Designing a minibinder for a UspA-family protein

The target is a nucleotide-binding universal stress protein of the UspA family, from Microbacteriaceae.

Target sequence: MSDRNESAAESEDRIHPGGRIVVGVDGSASSLSALRRGARMAERLGCTLAGVTVWEFPQSWPGYVMDGWSPEADAHTIADEAAAEVFGPTTPEWYSKVIRNGSPARQLIAESEDAEMLIVGSRGLGGFTGLLLGSVSRSCVEHADCPVLVIHGAEGAARH

Starting binder sequence: MTKEEVDRLFEKARELGLEDGKSPYTPEERAEGAAEIIGALAESEDEELREEVDRLIAIAVRFLFEETTRAKNPVAMIYLHKALDYIEAYDD

Structure prediction before any mutation:
Amino acid sequence: MSDRNESAAESEDRIHPGGRIVVGVDGSASSLSALRRGARMAERLGCTLAGVTVWEFPQSWPGYVMDGWSPEADAHTIADEAAAEVFGPTTPEWYSKVIRNGSPARQLIAESEDAEMLIVGSRGLGGFTGLLLGSVSRSCVEHADCPVLVIHGAEGAARH
Amino acid sequence: MTKEEVDRLFEKARELGLEDGKSPYTPEERAEGAAEIIGALAESEDEELREEVDRLIAIAVRFLFEETTRAKNPVAMIYLHKALDYIEAYDD
């Protein structure tokens, strides 16, 4: 396969006529499902896909790095593991890992400004919801300028 | 799945206007039909028909994607969701 990263912006329009899809990735099961669905869609439609993981310092951050750990390093691990789960050891040329700092909802909305679609899980880490939106996905649905596809558990996860 | 069944699904896609946008069906009926086509094709196991099946799936998925992103068909996202469920079961 070609290894050239020629002027990506111009070439990308002619190679990927379906545009750009953005997926929020936070390591949750629903975000992994969102990434997998985004990948299937991008492959079939000739889109690019950006997996966006957003990190922020905890509200009570002590102001120093401990033991080599950081929220940013954790975000890279989450993103890499998600991509490995969906694509295996080698990611497609149409997939990009994107790491951002800040509010997850704000960063996803901003990243999706040039996207045809934003895909998010219904909730992030921290709980079973199936049918309920977390604050990040809710904010994306309310504020993104493109359509937002929300990935629940099983569709038909209506009451048992 | 036989070649005749695949040909019939191509005809259905044509009647729904999935490529050319012209159809006597409502947008909701077209989106539902697109998902039904994908669901039928996702059960195919015939390697000789694989290219035709994949092409028709792509046509139907593209239709649902474009209807969703143009924001004119509010149910298109529901059917895109169903279509993606079918595709997850289908080996690429």

Nothing here is measured; every structure and outcome is a computed prediction.

1. Should the binder change I57W be avoided? Yes, predicted binding drops sharply against the reference, meaning the best design so far, which is now the starting binder. I57, on helix 3, only grazes target R44. With tryptophan there is no reliable pose on the target, perhaps because the ring lacks room. Only improvements are carried forward, so I57 stays.

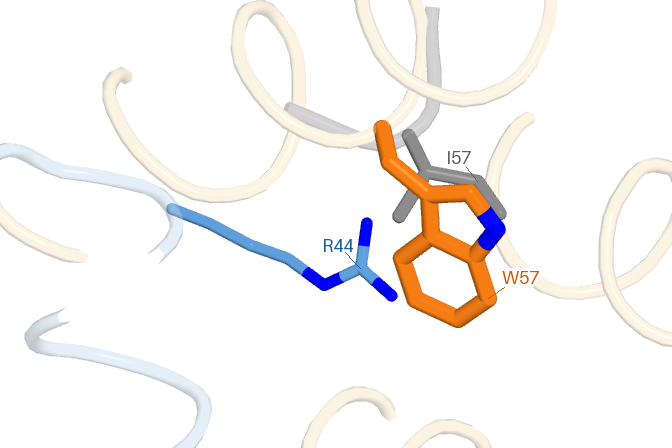
I57W beside target R44, with the old side chain gray, the new one orange and the target blue. The close-ups each come from a single predicted structure, whose polar contacts are dashed; the text counts only contacts that most of the models share.

2. True or false: relative to the reference, F65S would favor binding? False; it is predicted to disfavor binding strongly. F65, on helix 3, nestles among target I21, M41, L45, C47, E116 and M117, a mostly nonpolar patch. Small, polar serine probably leaves that patch uncovered, and the variant cannot be placed with confidence.

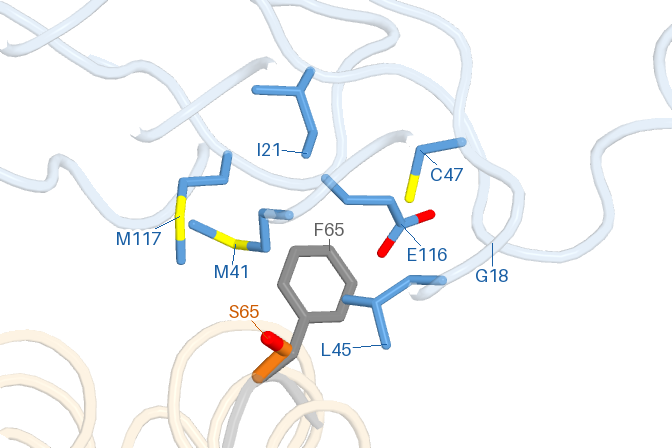
F65S overlaid on the reference pose, near target I21, M41, L45 and M117.

3. How does F65W change affinity for the target? It probably lowers it, according to the prediction. Tryptophan keeps an aromatic ring at this position, yet the binder's placement becomes uncertain. The patch around target I21 and M41 may not accommodate the larger shape.

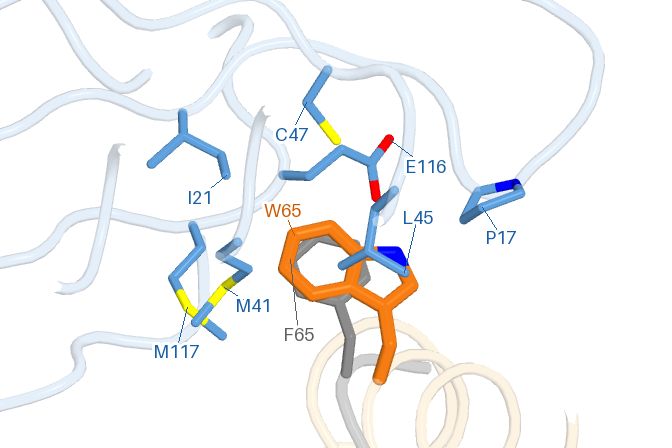
F65W among target I21, M41, L45, C47 and M117.

4. Should T69V be avoided? Yes, computed binding falls steeply. T69, on helix 3, rests against target E116 and M117. Valine is about the same size but has no hydroxyl, and it yields no dependable pose. Some polarity may be needed beside the charged E116, although T69 shows no hydrogen bond to the target.

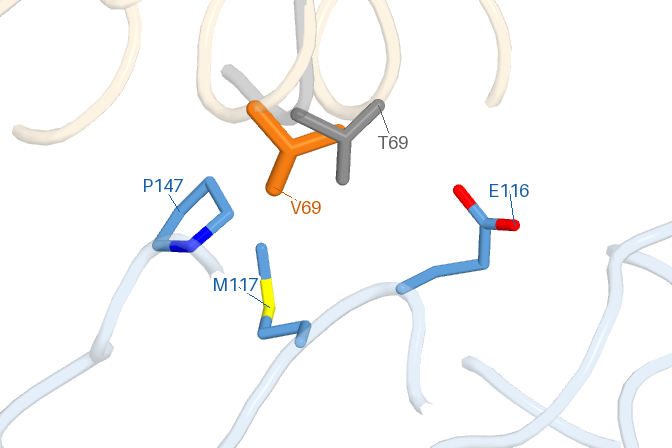
T69V overlaid on the reference pose, near target E116, M117 and P147.

5. True or false: E88R would bind the target better than the reference does? False; it is expected to bind far worse. E88, on helix 4, lies against target R37 and forms a salt bridge with it. Reversing the charge likely turns attraction into repulsion, and no convincing complex emerges.

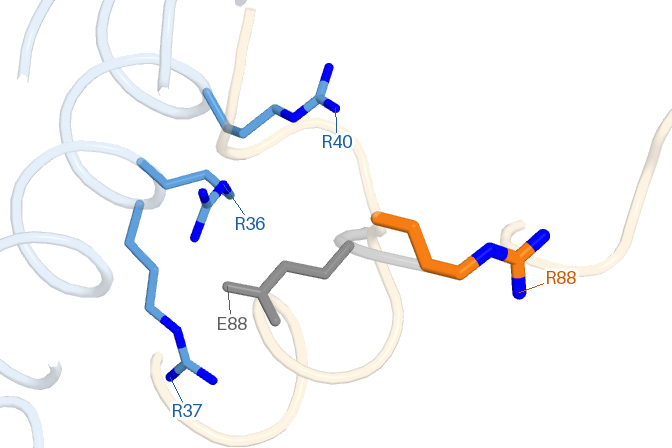
E88R overlaid on the reference pose, near target R36, R37 and R40.

6. How does R62M change affinity? It is predicted to lower it greatly. R62, on helix 3, touches target L45 and hydrogen-bonds to its backbone. A methionine side chain cannot donate that bond, which may be part of why the variant has no settled pose.

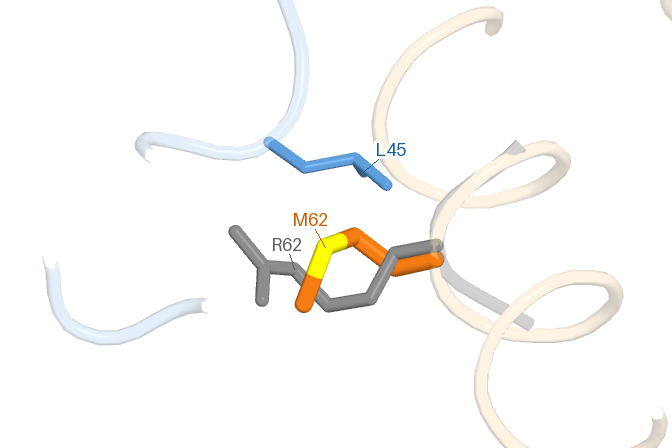
R62M overlaid on the reference pose, near target L45.

7. Should T69W be avoided? Yes, modelled binding is much weaker. Threonine fits against target E116 and M117, whereas tryptophan leaves the binder's position in doubt. Bulk may contribute, but valine also fares badly, so the missing hydroxyl is a plausible common cause.

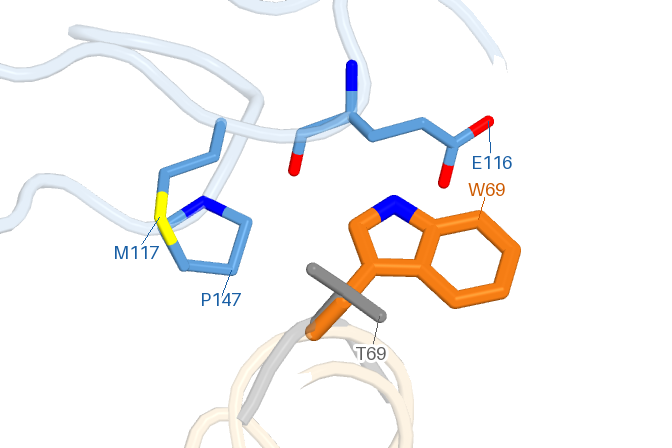
T69W overlaid on the reference pose, near target E116, M117 and P147.

8. True or false: relative to the reference, V61L would favor binding? True, and the predicted gain is large. V61, on helix 3, contacts only target L45, while leucine reaches both R44 and L45 on the target helix. Binder E88 also gains contact with target R40. The longer nonpolar side chain probably fills space that valine leaves open. This variant becomes the reference.

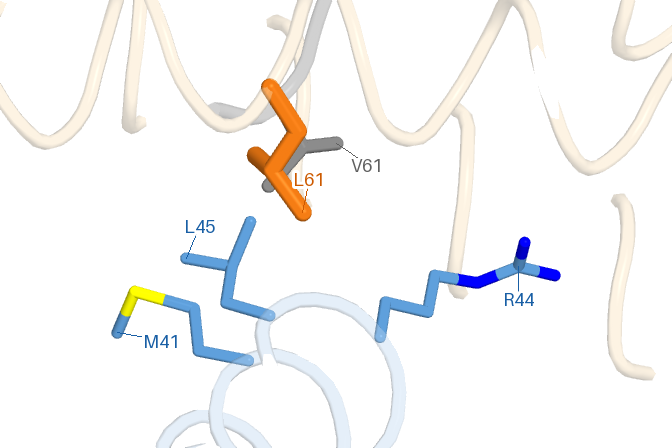
V61L beside target M41, R44 and L45.

9. How does D91Y change affinity? It is expected to lower it. D91, on helix 4, forms salt bridges with target R40 and R44, whereas tyrosine merely brushes R40. Binder R62 also loses its hydrogen bond to target L45, and binder E88 its contact with R40. Removing a negative charge between two arginines is the likely main cost.

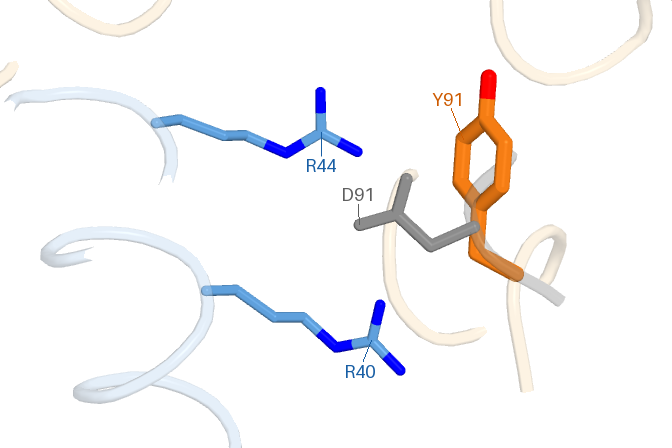
D91Y beside target R40 and R44.

10. Should F65L be avoided? Yes, predicted binding drops heavily, and no trustworthy pose remains. Leucine is nonpolar but smaller than phenylalanine and without its flat face, so it may fail to span the target patch from L45 to M117.

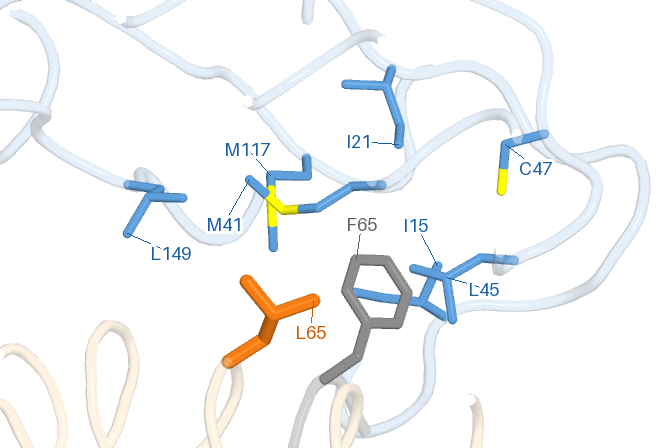
F65L among target I21, M41, L45, C47 and M117.

11. True or false: L84I would improve on the reference? False; computed binding is far weaker. Both side chains, on helix 4, sit against target R37 and M41, though binder T69 loses touch with target E116. These contacts hardly explain so large a loss. Isoleucine branches next to the backbone, which may suit the helix less well.

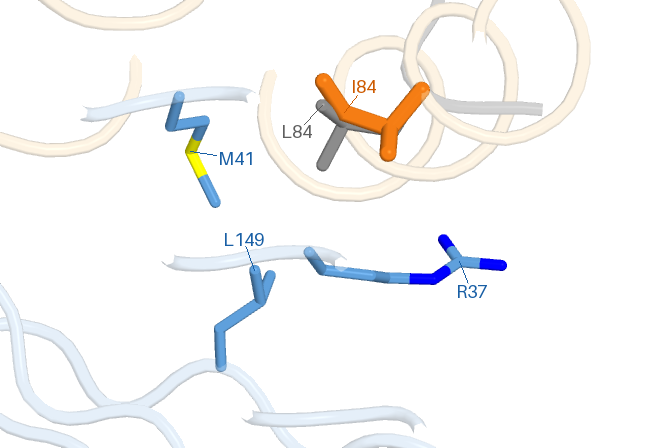
L84I beside target R37, M41 and L149.

12. How does L80F change affinity for the target? The prediction is a steep decline. L80, on helix 4, leans on target M41. Phenylalanine keeps that contact and adds target M117, but binder E88 no longer touches target R40. The larger ring may push the helix out of its best fit.

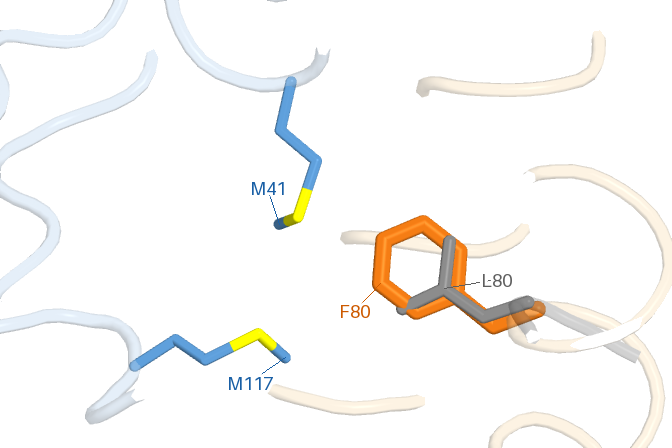
L80F beside target M41 and M117.

13. Should F65H be avoided? Yes, binding is expected to suffer badly. Histidine offers a flat ring, but a smaller and more polar one, and the variant cannot be reliably positioned. Along with serine, tryptophan and leucine, it suggests that the patch around target M41 needs both the shape and the nonpolar character of phenylalanine.

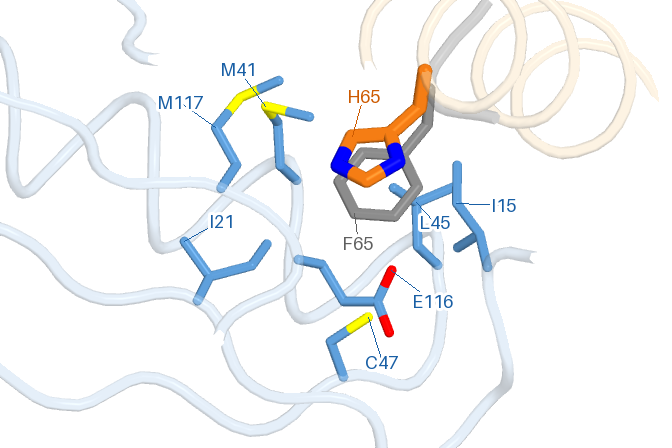
F65H among target I21, M41, L45, E116 and M117.

14. True or false: relative to the reference, M77W would favor binding? False; it strongly disfavors modelled binding. M77, on helix 4, meets L149 on a target strand, while tryptophan gives no clear pose. A slim, flexible chain probably fits here more easily than a rigid double ring.

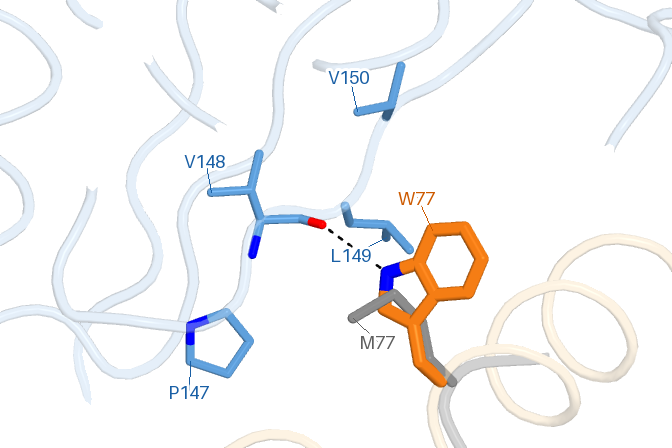
M77W beside target P147, V148, L149 and V150.

15. How does A58N change affinity? It is predicted to raise it. A58, on helix 3, scarcely reaches target R44 and L45. Asparagine lies against R44 and hydrogen-bonds to it. An amide oxygen is a good partner for arginine, which likely accounts for the gain. The reference now carries A58N/V61L.

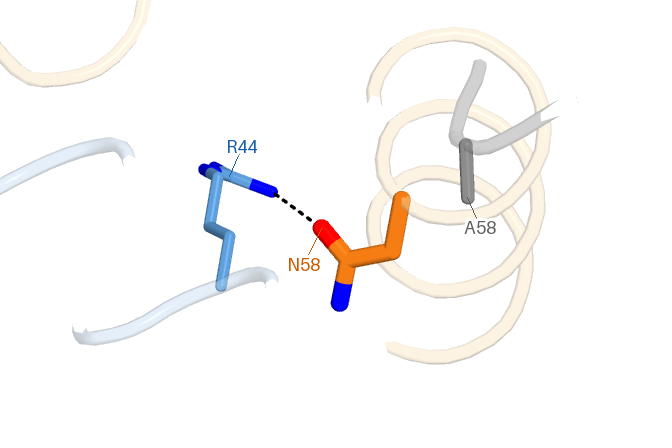
A58N beside target R44.

16. Should R62V be avoided? Yes, computed binding drops. Valine still touches target L45 but makes no hydrogen bond to its backbone, and binder L80 loses contact with target M41. As with methionine, nonpolar contact alone seems unable to replace what arginine provides.

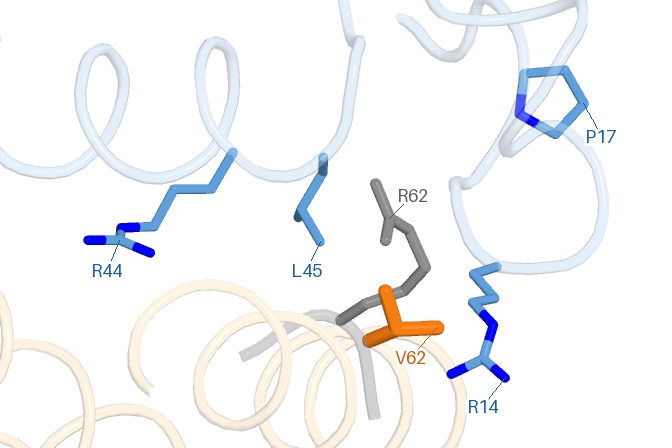
R62V beside target R14, P17, R44 and L45.

17. True or false: E88F would bind better than the reference? False; predicted binding is much poorer. Phenylalanine gives up the salt bridge with target R37 and rests against target R36 and R40 instead. Together with E88R, this points to a need for negative charge here.

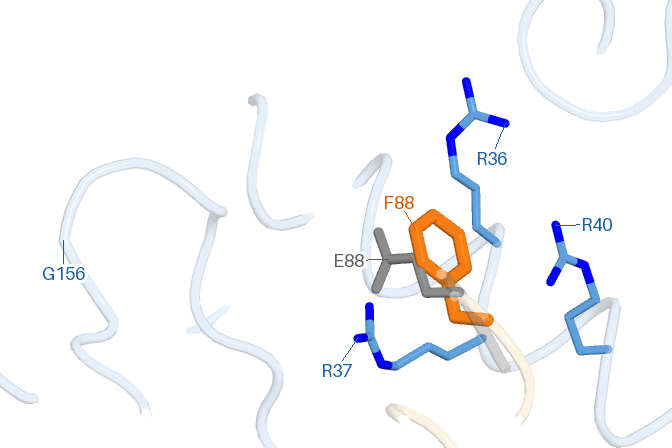
E88F beside target R36, R37 and R40.

The best design overall is A58N/V61L, which has a confidently modelled interface and is predicted to bind far better than the starting binder.

Final sequence: MTKEEVDRLFEKARELGLEDGKSPYTPEERAEGAAEIIGALAESEDEELREEVDRLINIALRFLFEETTRAKNPVAMIYLHKALDYIEAYDD

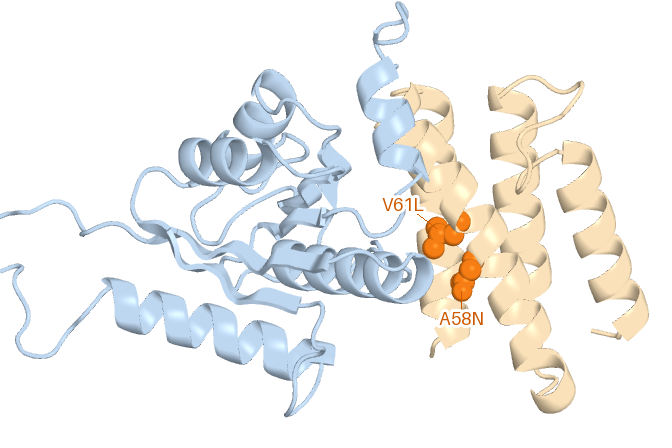
The final complex, with the target pale blue, the binder pale orange and the A58N/V61L side chains as orange spheres.

The predictions favor a closely fitted, mostly nonpolar center on binder helices 3 and 4. It has phenylalanine at 65 for the patch around target I21, M41 and M117, leucine at 61 for target R44 and L45, leucines at 80 and 84 for target M41, and methionine at 77 for target L149.

Around that center, they favor acidic or hydrogen-bonding partners for the target's arginines: E88 for R37, D91 for R40 and R44, and N58 for R44. Binder D54 and D85 add modelled salt bridges to target R44 and R37 respectively, though no trial tests them. Arginine is preferred at binder position 62, where it bonds to the target backbone, and threonine at 69. The predictions argue against giving up these polar groups, reshaping F65 or L84, and placing large aromatic rings at 57, 69, 77 or 80.